The target was a putative CobE protein from Alphaproteobacteria, possibly a single domain of it, and the binder was a nanobody (VHH) of 115 residues.

Target sequence: MIAIGLGCRKTCPCDDIVLLVHACLRDAALTSAPAGLFTIDEKREETGLIEAAAKLGLPLAFLDRATLAKAAPRAKTRSERVQSLFNLPSIAETAALAGAGEDSHLLLPRIARGFATCAIAESLS

Starting nanobody: QLQLVESGGGLVQAGGSMRLSCAASRNIINYSMGWHRQAPGKQRELVAKISDIRIHYADSVKGRFTISRDNTKNTVYLQMNSLKVEDTAVYYCAAFDYITLEPYWGQGTQVTVSS

Predicted starting complex, target first:
């Protein structure tokens, strides 16, 4: 299962998210279509994420902090801002890892562009 | 529908070289292209990938394998040098349309490295 993890600051434009996801997917050698976009519950009101998911044709899932925290030991990037605000090393990486499953690994570590971040994870099962 | 056809596989002695080709049925400039392999009893694994901006190799092949592409011929190559018995596998060409989010796979070509 392949999962795309997203982070963004408030009011991040939809087009910035779409462009970043396309850039990340360009670098990935996927074996199947991604199952969806994953992010943290606190981002439920971000219209840029909702609109980006619609443009990409992918489902968008929101995960709670406890679920993301279980993936934290497998994250490779640490953001001081995200750690301060959410007690997580990276929203994008932990959302990708948690979305892909408990035994997942990063295919693409966090890439940041403007106010958006993106990572890609895969599980063996 | 994008179609991918691999060629160039076969039998080679350890320490030898081999070049795989993947011919695409249309322009590949907007695809993420890659080579994967599957050894007997193992899961399929990434070998190398290429886009218009980046190249990446699995650690097990870095320094020995080179991926390249020729957009005018719609073809991706895998040059394999210093081959090891562990490199024995079916090699698959893969493409990913990162706009439509659709993956494409070739049928595979067997590479056998003898000691």
């Amino acid at each position: 299962m392949i999962a795309i993890g997203l982070g963004c600051r408030k009011t991040c434009p939809c087009d910035d998210i779409v462009l970043l996801v396309h850039a990340c997917l360009r670098d990935a050698a996927l074996t199947s279509a991604p199952a969806g976009l994953f992010t943290i519950d606190e981002k439920r009101e971000e219209t840029g994420l909702i609109e980006a998911a619609a443009k990409l044709g992918l489902p968008l899932a929101f995960l709670d902090r406890a679920t993301l925290a279980k993936a934290a030991p497998r994250a490779k990037t640490r953001s001081e801002r995200v750690q301060s605000l959410f007690n997580l090393p990276s929203i994008a990486e932990t959302a990708a890892l948690a979305g892909a499953g408990e035994d997942s690994h990063l295919l693409l570590p966090r890439i940041a562009r403007g106010f958006a971040t993106c990572a890609i994870a895969e599980s063996l099962s | 529908q994008l179609q991918l056809v691999e060629s160039g596989g076969g039998l080679v002695q350890a320490g030898g070289s081999m070049r795989l080709s993947c011919a695409a049925s249309r322009n590949i400039i907007n695809y993420s292209m890659g080579w994967h392999r599957q050894a007997p009893g193992k899961q399929r694994e990434l070998v190398a990938k290429i886009s218009d901006i980046r190249i990446h190799y699995a650690d097990s092949v870095k320094g020995r394998f080179t991926i390249s592409r020729d957009n005018t011929k719609n073809t991706v190559y895998l040059q394999m040098n210093s081959l090891k018995v562990e490199d024995t596998a079916v090699y698959y060409c893969a493409a990913f349309d990162y706009i439509t989010l659709e993956p494409y796979w070739g049928q595979g070509t067997q590479v056998t490295v003898s000691s």

The site comprised a helical stretch of the target from His22 to Ala28, the following loop from Ala29 to Pro34, and the nearby Leu56 and Leu58. Numbering is sequential along each chain, with no antibody scheme applied. All structures and binding effects described here were computed, and none was measured. Each variant was built on and compared with the best design so far, called the reference.

## Variant 1: Arg54Asn

In the starting nanobody, Arg54 of CDR2 lay against target Asp27 and formed a salt bridge with it. Placing Arg54Asn in this design shifted predicted binding favorably.

Asn54 hydrogen-bonded to the backbone of Asp27, while in CDR3 the Ile99 backbone gained a hydrogen bond to target His22 and Leu101 reached target Leu56. A short amide may have suited the exposed backbone at the helix end better than a long, flexible arginine. This variant became the reference.

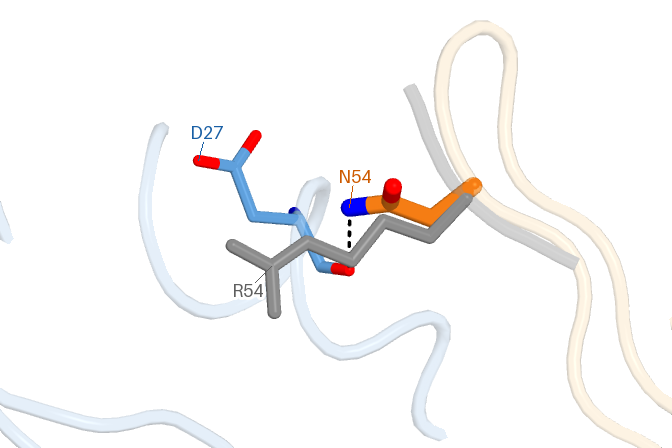
Arg54Asn beside target Asp27, with the old binder laid onto the new pose, the old side chain in gray, the new one in orange and the target in blue. The close-ups each come from a single predicted structure, whose polar contacts are dashed; the text follows the consensus of the predictions, so the two can differ.

## Variant 2: Ile99Tyr/Pro103Gln

Both substitutions fell in CDR3, where Ile99 rested on target His22 and Pro103 grazed target Thr31. The sequence containing them was predicted to bind about as tightly as the reference.

Tyr99 kept the packing and the backbone hydrogen bond to His22, and Gln103 only brushed the target loop. Binder Ile53 picked up target Arg26, but the substituted positions seemed to do much the same work as before. Neither substitution was kept.

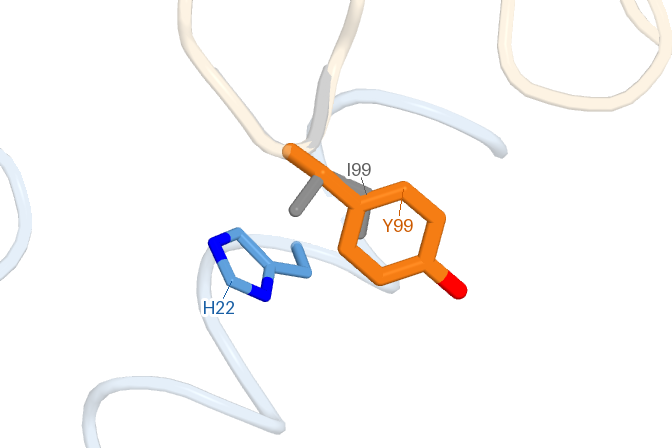
Ile99Tyr beside target His22.

## Variant 3: Ser51Tyr/Asn54Arg

In CDR2, Ser51 hydrogen-bonded to the backbone of target Arg26 and touched Ala29, while Asn54 bonded to the backbone of Asp27. With tyrosine and arginine in their places, the modelled hold on the target was looser.

Tyr51 and Arg54 lay against Arg26 and Asp27 respectively, but both hydrogen bonds were gone, and binder Asp52 and Ile53 lost packing contacts. The larger side chains probably kept CDR2 from seating closely. The reference stood.

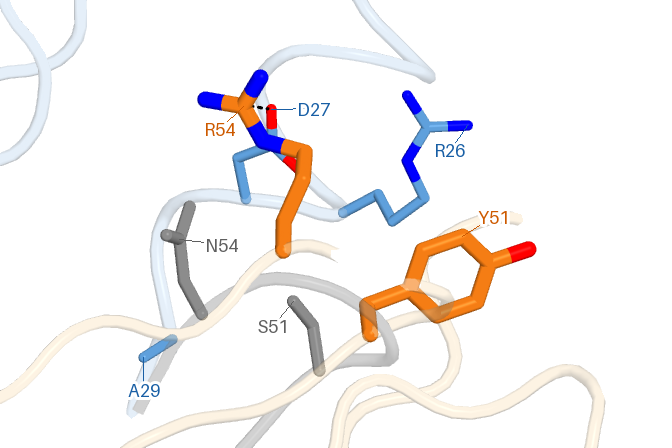
Ser51Tyr/Asn54Arg with target Arg26, Asp27 and Ala29.

## Variant 4: Ser51Met/Leu101Phe

This pair replaced the hydrogen-bonding Ser51 along with CDR3 Leu101, which sat against target Leu56 and Leu58. Its predicted affinity came out behind that of the reference.

Met51 touched target Arg26 and Ala29 without serine's hydrogen bond. Phe101 kept Leu58 but exchanged Leu56 for target Leu25, Ala33 and Pro34. New hydrogen bonds from binder Ile29, Asn30 and Lys49 apparently did not offset the losses, which included the bond from Ile99 to target His22. The pair was dropped.

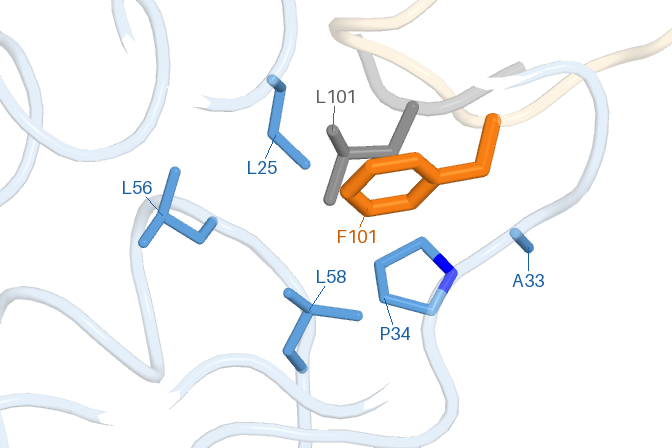
Leu101Phe among target Leu25, Ala33, Pro34, Leu56 and Leu58.

## Variant 5: Asp97Asn/Tyr98Trp

In CDR3, Asp97 had no lasting contact with the target, whereas Tyr98 lay across target Leu25 and Arg26. The computed verdict on this variant was strongly beneficial.

Trp98 covered the same residues, and Asn97 still had no steady partner. Elsewhere, binder Ile53 gained contact with target Arg26, and Phe96 with target Pro34. The broader indole may have buried the helix face more fully, and removing a charge may have helped CDR3 settle, but the two effects could not be separated. Both substitutions entered the reference.

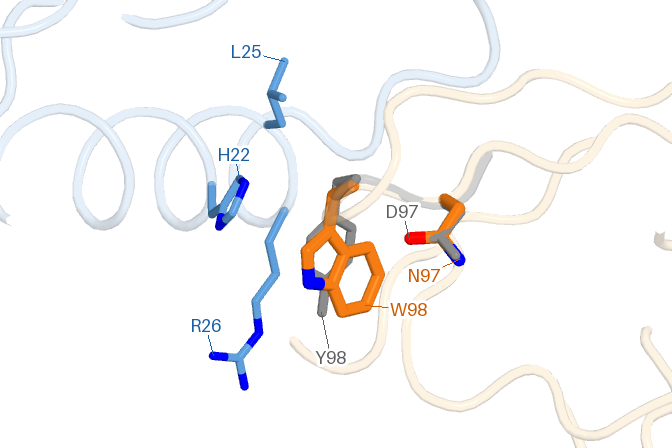
Asp97Asn/Tyr98Trp with target His22, Leu25 and Arg26.

## Variant 6: Ser32Ile

The nanobody's Ser32, in CDR1, rested against target Ala29. In short, Ser32Ile likely meant much worse binding.

The variant could not be placed reliably on the target, so there were no new contacts to interpret. A branched, nonpolar side chain may have fitted poorly where the target helix gave way to the loop. Serine stayed in the reference.

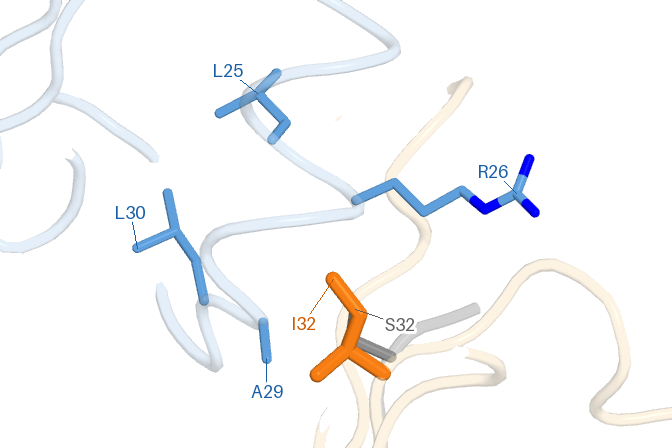
Binder Ser32Ile with target Leu25, Arg26, Ala29 and Leu30.

## Variant 7: Leu101Phe

In the current reference, CDR3 Leu101 touched target Leu25 and Leu58. Introduced alone, Leu101Phe shifted predicted binding sharply for the worse.

Phe101 kept those partners and added target Ala33 and Pro34, while binder Phe96 lost its contact with Pro34. The two rings may have competed for one patch, although the contacts hardly explained so large a penalty. Leucine was retained.

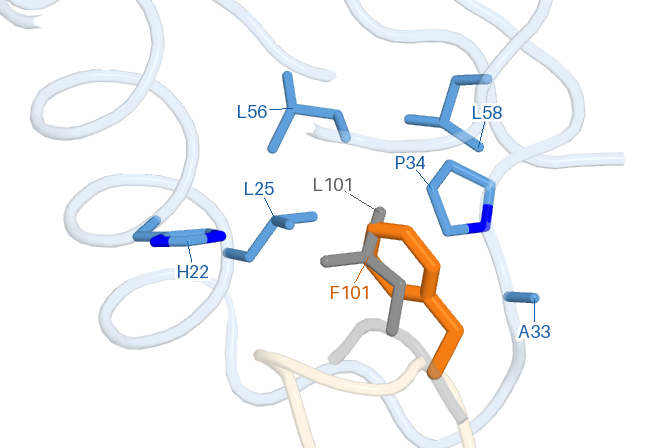
Leu101Phe with target His22, Leu25, Ala33, Pro34, Leu56 and Leu58.

## Variant 8: Phe96Val

Phe96 of CDR3 spanned target Leu25 and the loop from Leu30 to Pro34. The sequence containing Phe96Val was predicted to bind more loosely.

Val96 reached only target Leu30, Thr31 and Ser32. Valine was probably too short to cover this surface, and no contact appeared elsewhere to compensate. The reference was unchanged.

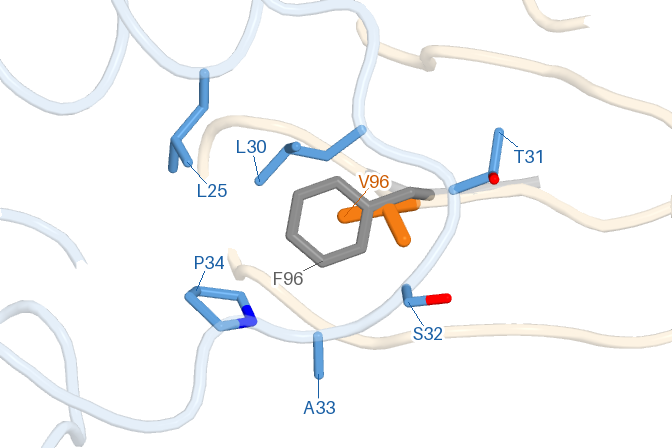
Phe96Val against target Leu25 and the loop from Leu30 to Pro34.

## Variant 9: Asn54Asp

Asn54 of CDR2 hydrogen-bonded to the backbone of target Asp27. On changing it to aspartate, the binder's computed hold became far looser.

Asp54 put a negative charge close to Asp27, the hydrogen bond disappeared, and neighboring Ile53 lost contact with target Arg26 and Asp27. Since asparagine and aspartate are nearly the same shape, repulsion and the loss of the amide donor were the likely causes. Asn54 stayed.

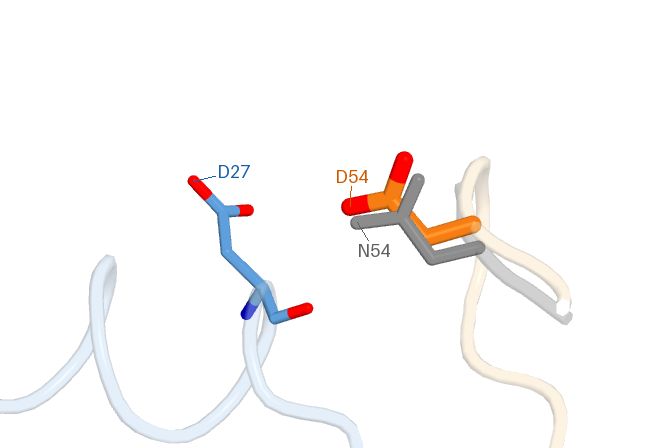
Asn54Asp beside target Asp27.

## Variant 10: Ser32Asn/Phe96Leu

Binder Ser32 touched only target Ala29, while Phe96 covered target Leu25 and much of the loop. Set against the reference, the predicted affinity of Ser32Asn/Phe96Leu came out ahead.

Asn32 hydrogen-bonded to the backbone of target Leu25 and Leu30 and nestled against Ala29 and Leu30. Leu96 held the loop from Leu30 to Ala33 but gave up Leu25 and Pro34. In CDR2, His56 gained a bond to the backbone of target Asp27 and a contact with Ala28, and Asn54 settled against Asp27, although binder Asp52 and Leu101 each lost some packing.

The added backbone bonds plausibly outweighed the smaller hydrophobic footprint, but neither substitution was tested alone. Both were carried forward in the new reference.

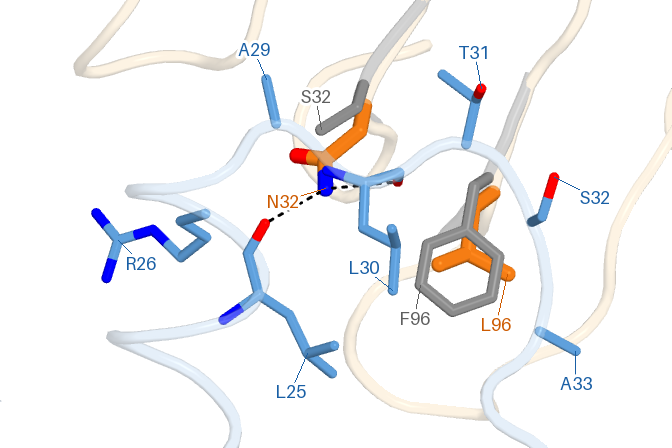
Binder Ser32Asn/Phe96Leu with target Leu25, Arg26 and the loop from Ala29 to Ala33.

## Variant 11: Lys49Ile/Leu96Trp

Lys49 of CDR2 bonded to the backbone of target Ala28 and leaned on Ala29, and Leu96 lined the target loop. The prediction judged this pair severely detrimental.

No dependable binding mode emerged. Isoleucine could not have supplied lysine's hydrogen bond, and tryptophan may have been too bulky for the loop, so either could have been responsible. Neither was kept.

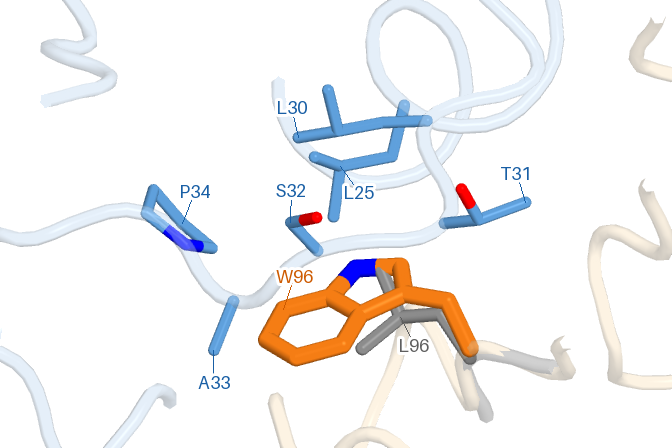
Leu96Trp, laid onto the earlier design's pose, with target Leu25 and Leu30 through Pro34.

## Variant 12: Asp52Gln/Leu101Val

Asp52 of CDR2 formed a salt bridge with target Arg26, and Leu101 contacted target Leu56 and Leu58. Put briefly, much worse binding was expected of Asp52Gln/Leu101Val.

The model gave no trustworthy placement. Glutamine removed the charge that paired with Arg26, and valine shortened the reach toward the leucines, which could have weakened two parts of the interface at once. The reference stood.

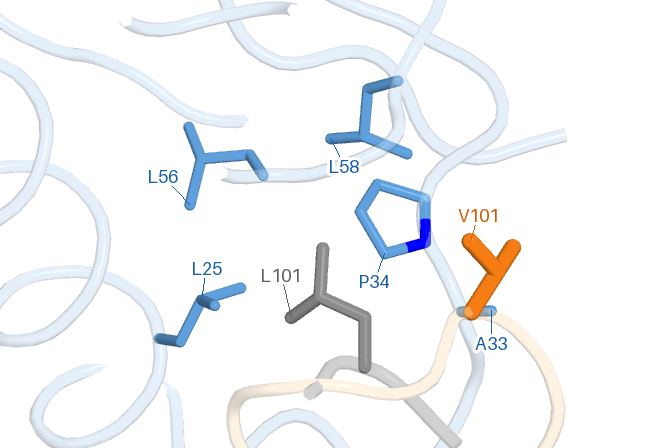
Leu101Val, laid onto the earlier design's pose, with target Leu25, Ala33, Pro34, Leu56 and Leu58.

## Variant 13: Leu101Asp/Pro103Gly

In CDR3, Leu101 met the same target leucines and Pro103 rested on target Ala33. Placed in the reference, Leu101Asp/Pro103Gly caused a large unfavorable shift in predicted binding.

The geometry of the complex was left uncertain. A carboxylate would be costly to bury against leucines, and exchanging proline for glycine may also have made CDR3 too mobile. The pair was discarded.

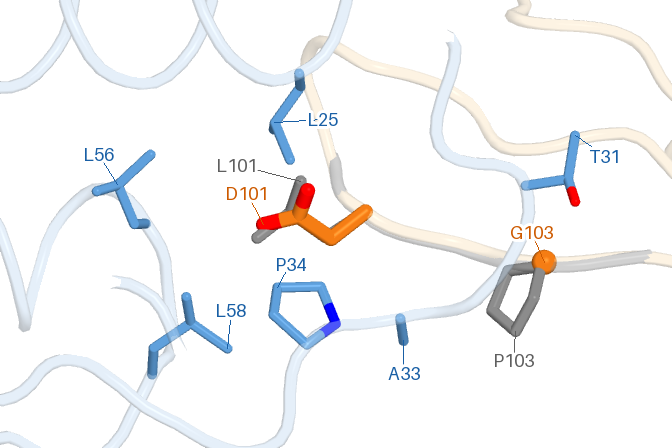
Leu101Asp/Pro103Gly, superposed on the earlier design's pose, with target Leu25, Thr31, Ala33, Pro34, Leu56 and Leu58.

## Variant 14: Ala95Lys/Ile99Leu

Ala95, at the base of CDR3, made only glancing contact with target Thr31, and Ile99 lay against target His22. The sequence containing Ala95Lys/Ile99Leu bound far more loosely in the prediction.

Its contacts could not be assigned with confidence. Because position 99 had earlier accepted tyrosine, the long, charged lysine in an alanine's space was the likelier cause, though it was not isolated. Neither substitution was adopted.

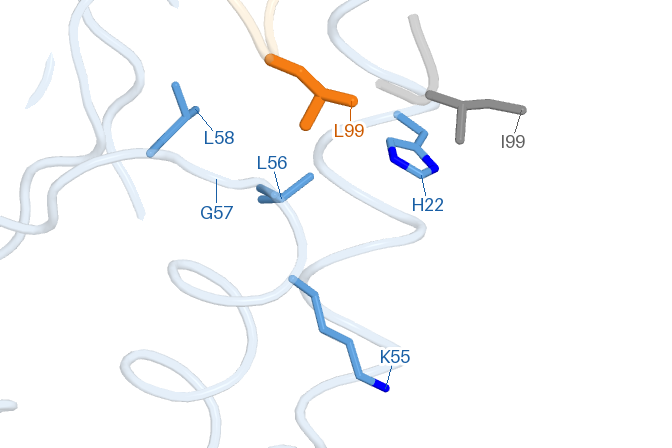
Ile99Leu, superposed on the earlier design's pose, with target His22 and Lys55 through Leu58.

## Variant 15: Asp52Gly

This substitution removed the CDR2 side chain that formed the salt bridge with target Arg26. The effect was a much looser modelled hold on the target.

Gly52 made no persistent contact. Binder Ile53 also came away from target Arg26 and Asp27, and Asn54 lost a hydrogen bond to Asp27, losses that gains at Ile99 and Leu101 did not repay. Asp52 therefore seemed both to pair with the arginine and to help position its neighbors, and it was retained.

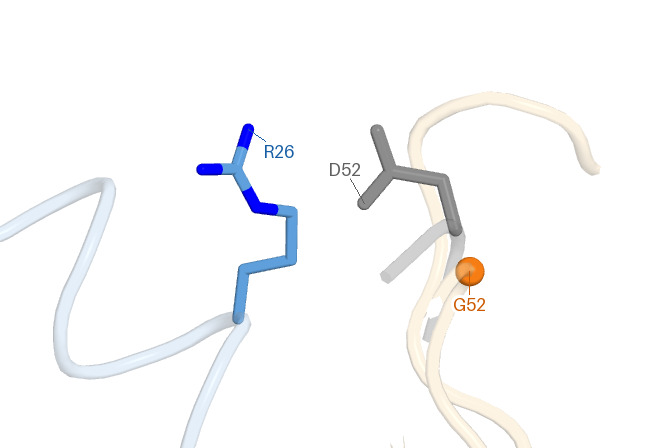
Asp52Gly beside target Arg26.

## Variant 16: Asp52Tyr/Leu96His

Here Asp52, the partner of target Arg26, was replaced together with Leu96, which lay along target Leu30 to Ala33. Predicted affinity fell far behind that of the reference.

No convincing complex was obtained. Losing the salt bridge fitted the other results at position 52, and a more polar histidine against the loop may have added to the cost. The reference remained.

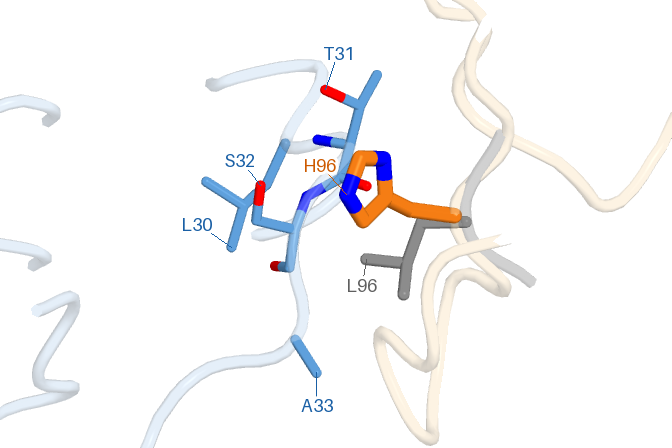
Leu96His, overlaid on the earlier design's pose, with target Leu30, Thr31, Ser32 and Ala33.

## Variant 17: His56Phe/Leu96Ser

His56 of CDR2 bonded to the backbone of target Asp27 and touched Ala28, while Leu96 covered the adjoining target loop. The computed verdict on His56Phe/Leu96Ser was strongly detrimental.

The nanobody again had no well-defined position. Phenylalanine lacks histidine's hydrogen-bonding nitrogens and serine offers little nonpolar surface, so both may have contributed. Neither was carried forward.

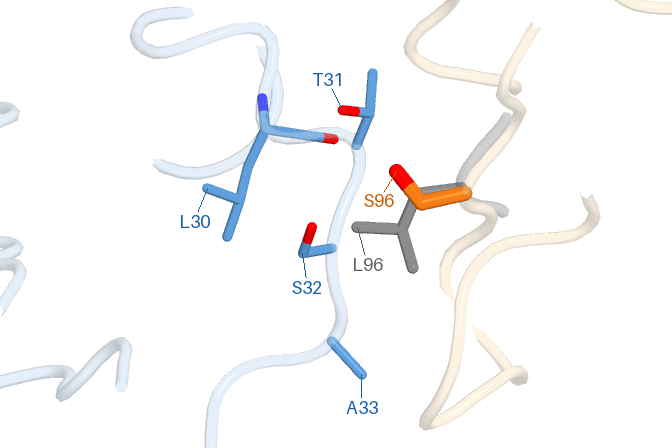
Leu96Ser, overlaid on the earlier design's pose, with target Leu30 through Ala33.

## The best design and what the target favored

The best design was variant 10, which carried Ser32Asn/Arg54Asn/Phe96Leu/Asp97Asn/Tyr98Trp relative to the start. It was predicted to bind far better than the starting nanobody, through a confidently modelled interface.

Final nanobody: QLQLVESGGGLVQAGGSMRLSCAASRNIINYNMGWHRQAPGKQRELVAKISDINIHYADSVKGRFTISRDNTKNTVYLQMNSLKVEDTAVYYCAALNWITLEPYWGQGTQVTVSS

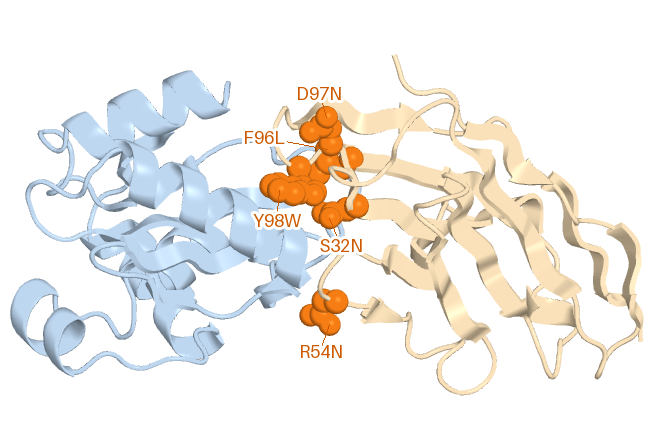
The whole final complex, with the target in pale blue, the binder in pale orange and the side chains that differ from the start as orange spheres.

Around the end of the target helix, the predictions favored polar binder side chains able to hydrogen-bond to backbone: Asn32, Ser51, Asn54 and His56, supported by Lys49. They also favored an acid at binder position 52 to pair with target Arg26. Opposite target Asp27, a neutral amide at position 54 did better than either arginine or aspartate.

From CDR3 they favored hydrophobic side chains of matched size, with Trp98 on the helix face (introduced together with Asn97), Leu96 along the loop (together with Asn32), and Leu101 against target Leu56 and Leu58. Binder positions 99 and 103 looked more permissive, accepting tyrosine and glutamine as a pair.

The clearest things to avoid in the binder, each predicted from a single substitution, were isoleucine at 32, loss of the Asp52 side chain, an acid at 54, valine at 96 and phenylalanine at 101. Paired substitutions argued less directly against bulk at 51, lysine at 95, tryptophan or polar residues at 96, valine or aspartate at 101, and nonpolar replacements at 49 and 56.